The surface this nanobody covers is mostly beta strand, with a few bordering loops, on the C-terminal domain-containing protein CapF, a capsular polysaccharide assembling protein from Bacteroidota. All structures and binding outcomes here are predictions from a model, not measurements.

Target sequence: MKITPLDSFSRDDRGYISEYTHERTGQHLIVFSKAGAVRGGHYHKGLSPSKDPEITILLSGTCTFTWRLAGELDSQSAQVVAPARVEVPPGVWHALYADTDTSFIEMNSLDEHVADTFYEE

Starting nanobody (VHH): QVQLQESGGGLVAAGGSLRLSCAASGNIHRIPAMGWYRQAPGKERELVASIIVGVTTKYADSVKGRFTISRDNAKNTVYLAMASLKPEDTAVYYCAALVWKRGGSLVNNPGNYDYWGQGTQVTVSS

Predicted complex (target, then binder):
């Protein structure tokens, strides 16, 4: 699990400007979550290249990521403040809790996501 | 099908402490959030504390610093440690659980909680 804050090269009373690297072409998900939403509770196996790793760009707000190796009990958590890049490797169970309203891009199509999403038993 | 069983309520003097327990059974692997709600006579049911994905905690402002929610994953049990109790904490306390849904769930809305316990009375005497 890798969390990288995105540097702002402009920050004033209007807000800020930051860059992110588009690393994948095709369809990406745009996800809006209201404060108090929880998403995920799954892991990926890397069957889709877009899940090795999964790349998320947090565009606005603050969320809490929780992660662990699939099958293990102990987890880690970190609060992520936009703008940020989050990488999730295959085999990592993860969940996202929206501390505020949040928006993010996930660099994969819905079909890629569905085909490579697994839940623990 | 998830069943929730609360225990630990009772009568306690102001300034005292109680610990509530909520044991979950059934199809429990799919529970991202559990919490405690309370309802005093003539009032709406309100959030007291919730624990989300086992590590993120939320508290009502009125209990912050006095109450602590925790989870024992091995026992599938959530606890509410209540300290410095006040007469206004008198209520029926309900345990609630939300199960994973595809696309996610909103854990702040009690209407999204799928399972509720029967409630346990907490009475704080002055």
């Amino acid at each position: 699990m890798k969390i990288t804050p995105l540097d702002s090269f402009s920050r004033d009373d209007r807000g800020y400007i930051s860059e992110y690297t588009h690393e994948r072409t095709g369809q990406h998900l745009i996800v809006f979550s209201k404060a108090g939403a929880v998403r995920g509770g799954h892991y990926h196996k890397g069957l889709s290249p877009s899940k090795d790793p999964e790349i998320t760009i947090l565009l606005s707000g603050t969320c809490t990521f929780t992660w662990r190796l699939a099958g293990e009990l102990d987890s880690q958590s970190a609060q992520v403040v936009a703008p940020a890049r989050v990488e999730v490797p295959p085999g990592v169970w993860h969940a996202l809790y929206a501390d505020t309203d949040t928006s993010f891009i996930e660099m994969n199509s819905l079909d890629e996501h569905v085909a490579d999403t697994f839940y623990e038993e | 099908q998830v069943q929730l069983q609360e225990s630990g309520g009772g009568l306690v003097a102001a300034g005292g402490s109680l610990r509530l327990s909520c044991a979950a059974s059934g199809n429990i692997h799919r529970i991202p959030a559990m919490g405690w709600y309370r309802q005093a006579p003539g009032k709406e049911r309100e959030l007291v504390a919730s624990i989300i994905v086992g590590v993120t905690t939320k508290y009502a402002d009125s209990v912050k610093g006095r109450f602590t929610i925790s989870r024992d994953n091995a026992k599938n049990t959530v606890y509410l440690a209540m300290a410095s109790l006040k007469p206004e904490d008198t209520a029926v306390y309900y345990c609630a659980a939300l199960v994973w849904k595809r696309g996610g769930s909103l854990v702040n809305n009690p209407g999204n909680y799928d399972y509720w316990g029967q409630g346990t009375q907490v009475t704080v005497s002055s």

Numbering runs sequentially along each chain, with no antibody scheme. At the start, the binder's CDR3 lies along the target's Gly36 to Gly41, CDR2 rests on its Tyr97, and CDR1 reaches its Val38 and Glu121. Each round mutates the best design so far and is compared with it.

Round 1 is W100F/S105G, both in CDR3. The binder's Trp100 covers the target's Val38 to Gly41, Trp93 and Ala95, while Ser105 makes a backbone-to-backbone hydrogen bond with Val38. Predicted affinity comes out about flat, so neither mutation is kept. The smaller Phe gives up Trp93 and Ala95, but the binder's Val53 picks up Trp93, perhaps compensating. Gly105 retains the bond, which needs no side chain.

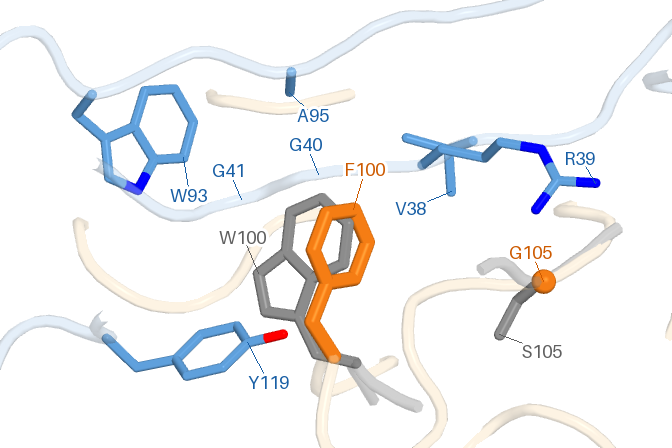
W100F/S105G by the target's Val38 to Gly41, Trp93 and Ala95, with old side chains gray, new ones orange and target residues blue. Throughout, dashed lines are the polar contacts of just the one model drawn; the description keeps to bonds found in a majority of the models.

Round 2 tries P32Y/L106E. Pro32 in CDR1 sits against the target's Val38, and Leu106 in CDR3 against its Gly36 and Ala37. On evaluation, the pair hurts predicted binding and is dropped. The model cannot place this binder reliably, so contacts offer no explanation, and either the added bulk or the charge could be responsible.

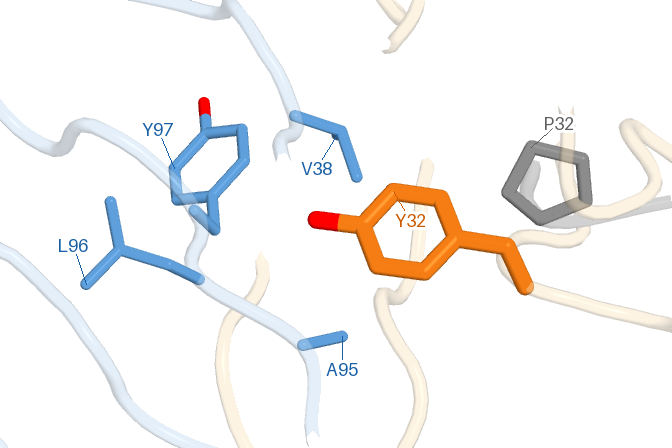
P32Y beside the target's Val38, Ala95, Leu96 and Tyr97.

Round 3 is R102G/L106Y. In CDR3, Arg102 only grazes the target's Tyr119, and Leu106 again starts on Gly36 and Ala37. The result is no real change in predicted binding, and the starting design stays. Gly102 has no lasting contact and Tyr106 meets only Gly36, so the ring seems to find little extra surface.

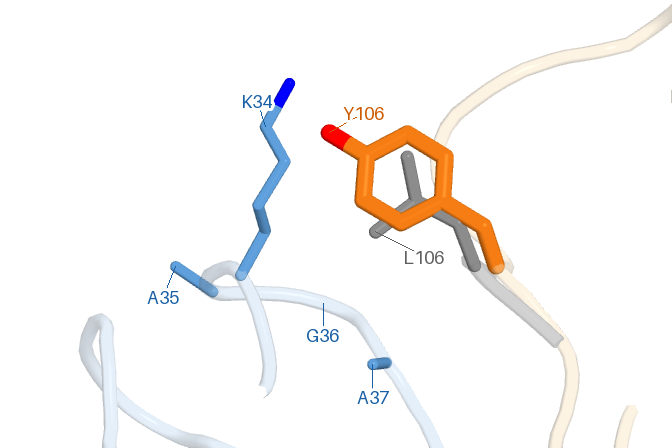
L106Y near the target's Lys34 to Ala37.

Round 4 makes L106N alone, replacing that same leucine over the target's Gly36 and Ala37. The predicted verdict is greatly improved binding, and this becomes the best design so far. Asn106 keeps both contacts and adds a hydrogen bond to the target's Ala35 backbone, although the binder's Lys58 leaves Tyr97. Small target residues leave their main chain accessible, which probably suits a short amide better than a hydrocarbon.

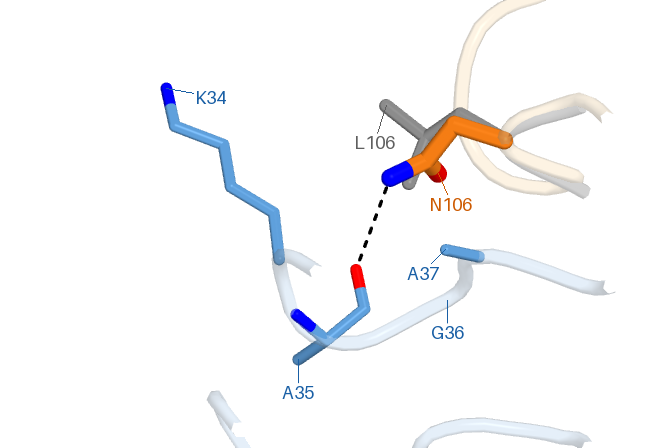
L106N alongside the target's Lys34, Ala35, Gly36 and Ala37.

Round 5 tests I52L in CDR2, where Ile52 leans on the target's Tyr97. Predicted affinity falls steeply relative to the best design so far, so Ile stays. Leu still touches Tyr97, so the contacts don't explain the drop. Isoleucine's beta branch may fit the ring more closely or help hold CDR2 in shape.

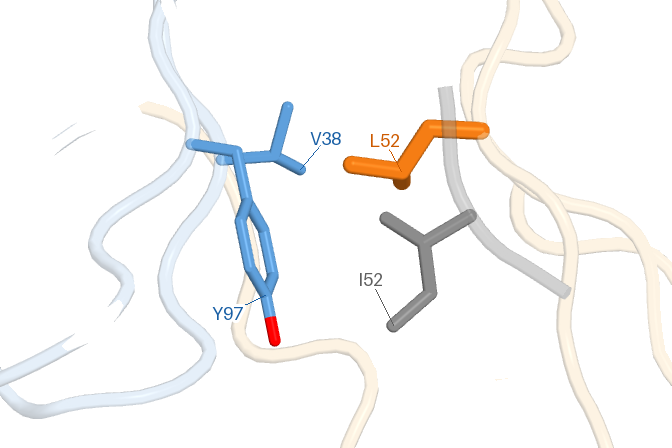
I52L with the target's Val38 and Tyr97.

Round 6 changes the same Tyr97 contact with I52M. Bearing methionine, the binder is expected to bind far less strongly, and the mutation is discarded. Met also reaches Tyr97, and the binder's Trp100 even gains the target's Trp93. With two similarly sized hydrophobic replacements faring badly, shape looks more important here than greasiness.

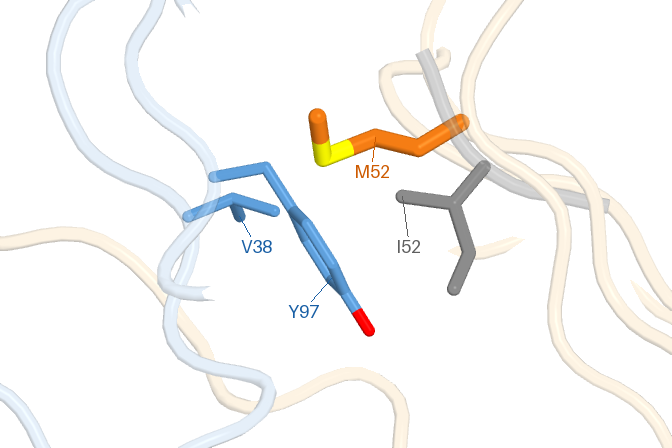
I52M next to the target's Val38 and Tyr97.

Round 7 is V53A, at a CDR2 valine that just brushes the target's Thr66, Trp93 and Ala95. Predicted affinity goes down, and Val is retained. Ala53 settles against Thr66 alone, so trimming the side chain probably leaves this part of the sheet less well covered.

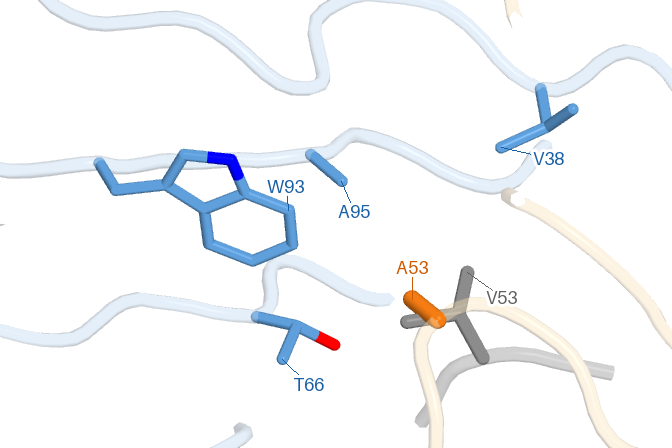
V53A facing the target's Val38, Thr66, Trp93 and Ala95.

Round 8 combines H29R/V53I. His29 in CDR1 has no persistent contact at this point, and Val53 has only those light touches. The pair helps predicted binding and gives a new best design so far. Arg29 meets the target's Leu73, Ile53 spreads over its Val38, Thr66, Ala95 and Tyr97, and the binder's Val55 gains Ser77. Fuller hydrophobic coverage at 53 would fit the alanine result, but the credit can't be split between the mutations.

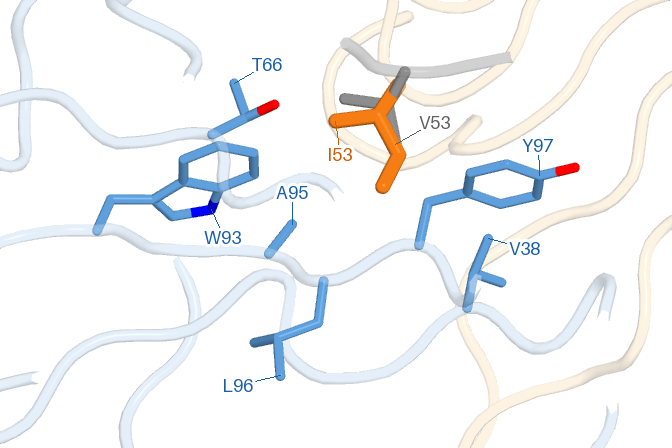
V53I among the target's Val38, Thr66, Ala95 and Tyr97.

Round 9 repeats W100F/S105G on this background. The binder's Trp100 now covers the target's Val38 to Gly41 and Ala95, and Ser105 still pairs with the Val38 backbone. This time the model gives a worse binder, which is set aside. Both new residues keep the old contacts, leaving the loss unexplained, though glycine may loosen the loop. The same mutations can evidently fare differently as their surroundings change.

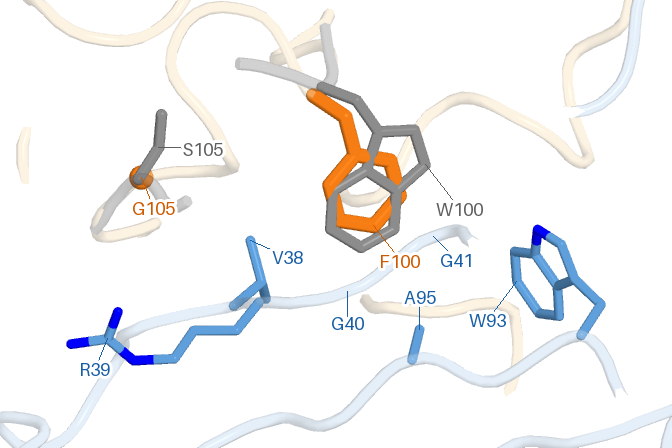
W100F/S105G against the target's Val38 to Gly41, Trp93 and Ala95.

Round 10 is T56V, at a CDR2 threonine resting on the target's Tyr97. The verdict on predicted binding is steady, so Thr stays. Val56 keeps Tyr97 and adds the target's Thr64, while the binder's Ile53 trades Val38 for Thr64 and Leu96. Valine has nearly the same shape, which suggests the hydroxyl matters little.

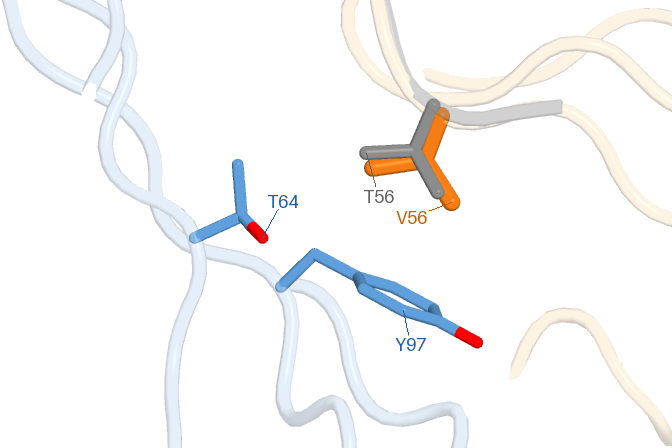
T56V by the target's Thr64 and Tyr97.

Round 11 tries P32A/W100F. The binder's Pro32 now only skims the target's Val38, and Trp100 lies over Val38 to Gly41 and Ala95. Predicted affinity rises, and both mutations carry forward. Ala32 remains marginal, while Phe100 sits on the target's Gly40, Gly41, Trp93 and Ala95. The binder's Arg29 gains Glu120, and Ile53 leaves Val38 but gains Thr64 and a backbone hydrogen bond to Thr66. The smaller residues may let the loops settle differently, but neither is tested alone, and W100F brought no gain alongside S105G.

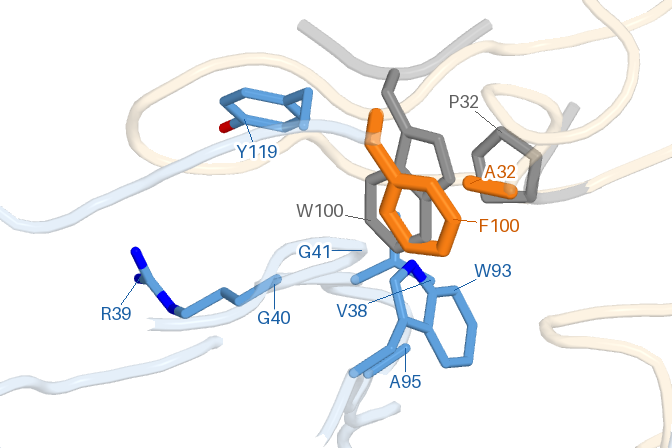
P32A/W100F near the target's Val38 to Gly41, Trp93 and Ala95.

Round 12 is T56V/G103D. The binder's Thr56 touches the target's Tyr97, and Gly103 in CDR3 hydrogen bonds through its backbone to Arg39. With these substitutions, the binder is predicted to bind about as strongly as before, and neither is adopted. Val56 again adds Thr64. Asp103 loses the bond and forms no stable salt bridge in its place, so that bond may be dispensable.

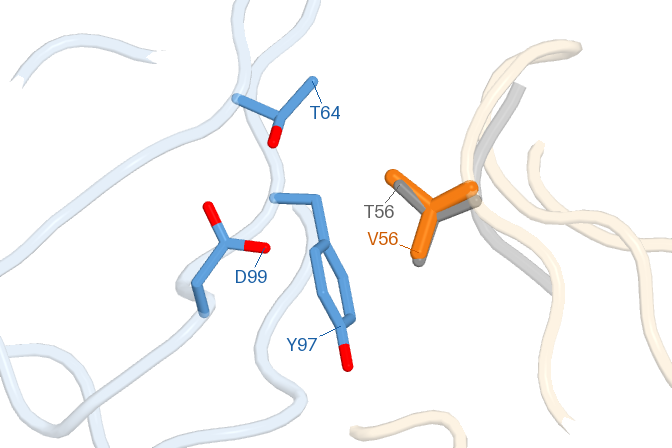
T56V with the target's Thr64, Tyr97 and Asp99.

Round 13 brings V55T/F100K. Val55 in CDR2 rests on the target's Ser77, and Phe100 on its Gly40, Gly41, Trp93 and Ala95. Predicted affinity is sharply down, and the pair is rejected. Thr55 hardly reaches Ser77. Lys100 runs along Arg39 to Gly41 and hydrogen bonds to the Gly40 backbone, but abandons Trp93 and Ala95, and the binder's Arg29 and Ile53 also shed contacts. Swapping a ring for a positive charge beside the target's arginine is a plausible cause, though V55T may contribute.

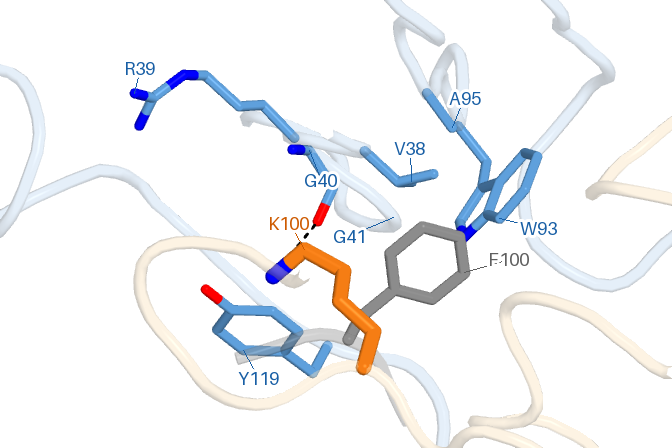
F100K beside the target's Arg39, Gly40, Gly41, Trp93 and Ala95.

Round 14 tests I53L/S105A. The binder's Ile53 covers the target's Thr64 and Ala95 to Tyr97 and has its backbone bond to Thr66, while Ser105 pairs with Val38. The mutations neither help nor hurt predicted binding appreciably, and are not kept. Leu53 loses Thr64 and the bond but contacts Thr66 and Ala95 to Tyr97, and the binder's Arg29 lets go of Glu120. Ala105 preserves the pairing. Position 53 appears more forgiving of shape than 52.

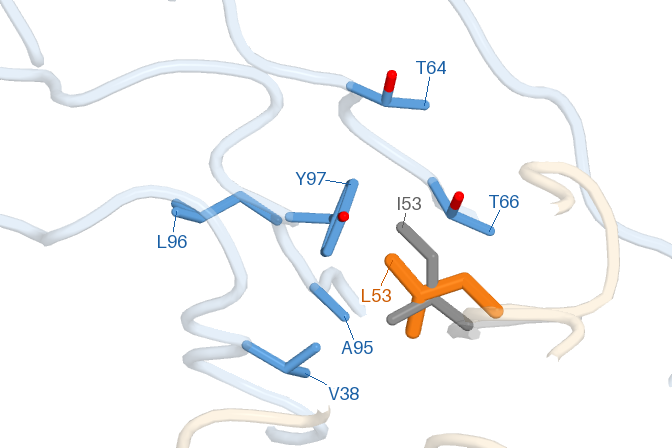
I53L over the target's Thr64, Thr66 and Ala95 to Tyr97.

Round 15 is F100S/G103K, replacing the binder's ring over the target's Gly40, Gly41, Trp93 and Ala95 and its glycine bonded to Arg39. The prediction is a much worse binder, so nothing carries forward. Ser100 touches only Gly41 and Tyr119, and Lys103 finds no regular partner. Losing the ring is the likelier cause, since the Arg39 bond was lost harmlessly in round 12, but lysine could also be repelled by that arginine.

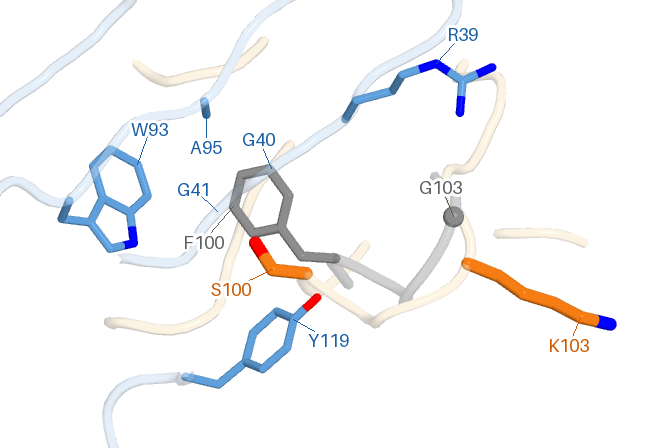
F100S/G103K near the target's Arg39 to Gly41, Trp93 and Tyr119.

Round 16 makes F100W/G103D, starting from those same Phe100 and Gly103 contacts. The predicted verdict is that binding worsens, and both are left out. Trp100 adds the target's Val38, and Asp103 only grazes Arg39. CDR2 gains contacts through Gly54 and Val55, but Ile53 loses Thr64 and its Thr66 bond, and the binder's Arg29 loses Glu120. Since G103D was tolerated in round 12, the larger ring may be unsettling its neighbours in this background.

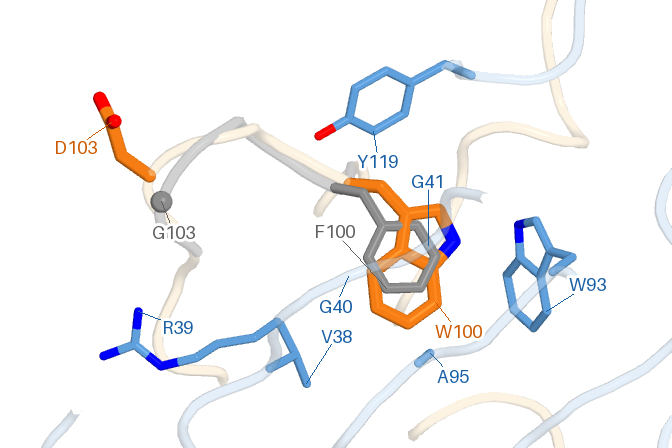
F100W/G103D by the target's Val38 to Gly41, Trp93 and Ala95.

Round 17 is N106D. The binder's Asn106 hydrogen bonds to the target's Ala35 backbone and lies against Gly36 and Ala37. Predicted affinity falls, so Asn stays. Asp106 loses the bond and keeps only faint contact with Gly36 and Ala37. The two residues are nearly the same size, but aspartate cannot donate a hydrogen bond and is costlier to strip of water, which likely explains the difference.

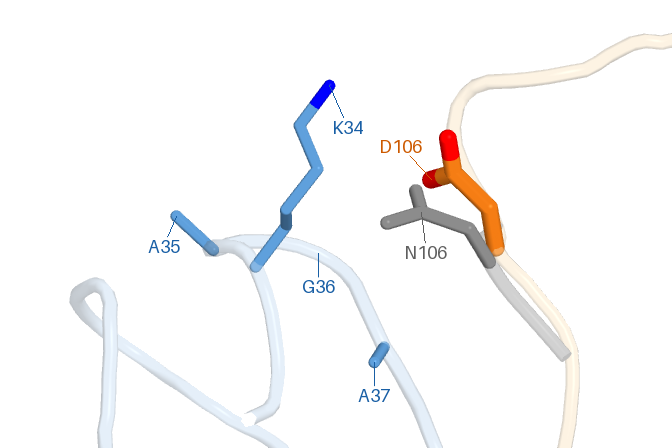
N106D next to the target's Lys34 to Ala37.

Round 18 tries I52W/R102Y. The binder's Ile52 touches the target's Tyr97, and Arg102 now rests on its Val114. Carrying both, the binder is expected to bind less strongly, and they are dropped. Trp52 spreads across Val38, Thr64, Thr66 and Ala95 to Tyr97, but the binder's Ile53 loses Thr64, Leu96 and its Thr66 bond. Tyr102 only skims Val114 and Tyr119. The tryptophan may be crowding out its neighbour, though the two mutations aren't separated.

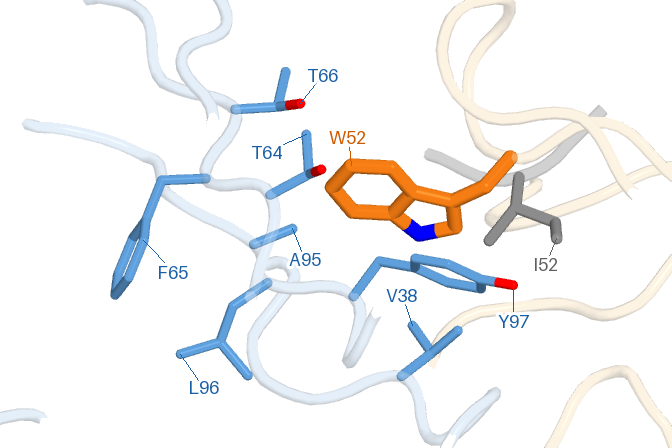
I52W amid the target's Val38, Thr64, Thr66 and Ala95 to Tyr97.

The overall best is the round 11 design, carrying H29R/P32A/V53I/W100F/L106N. It is predicted to bind far better than the start, with a confidently modelled interface.

Final sequence: QVQLQESGGGLVAAGGSLRLSCAASGNIRRIAAMGWYRQAPGKERELVASIIIGVTTKYADSVKGRFTISRDNAKNTVYLAMASLKPEDTAVYYCAALVFKRGGSNVNNPGNYDYWGQGTQVTVSS

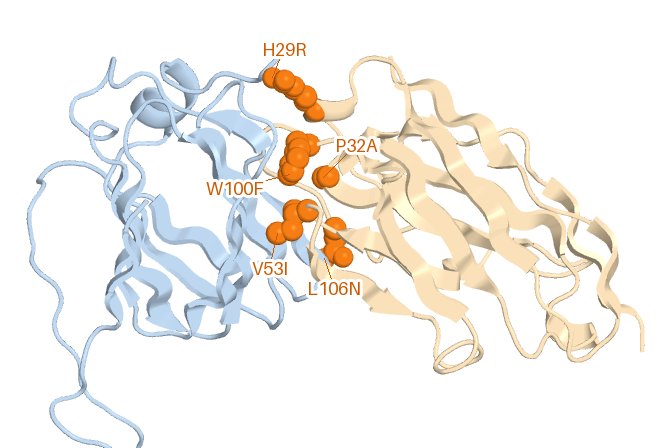
The whole final complex, with the target pale blue, the binder pale orange and side chains that differ from the start as orange spheres.

For this target, the predictions favor a CDR3 that pairs backbone to backbone with the target's Val38 and Gly36 through binder positions 105 and 107. Between them, they favor a short, neutral amide at 106, where Asn reaches the target's Ala35 backbone and gives the clearest single-mutation gain. Position 100 does best with an aromatic ring over the target's Gly40, Gly41, Trp93 and Ala95, apparently Phe once Ala32 is present.

In CDR2, they favor Ile at 52 against the target's Tyr97, and a sizeable aliphatic residue, Ile or Leu, at 53 over Ala95 to Tyr97. Position 56 accepts Thr or Val. The binder's Arg29 forms a salt bridge with the target's Glu120, though it also lies near the like-charged Arg68 and its own contribution is never isolated.

The predictions argue against Leu or Met at 52, Ala at 53 and Asp at 106. Less certainly, because they come paired with other mutations, they also disfavor Lys or Ser at 100, Trp at 52, Tyr at 32 and Glu at 106.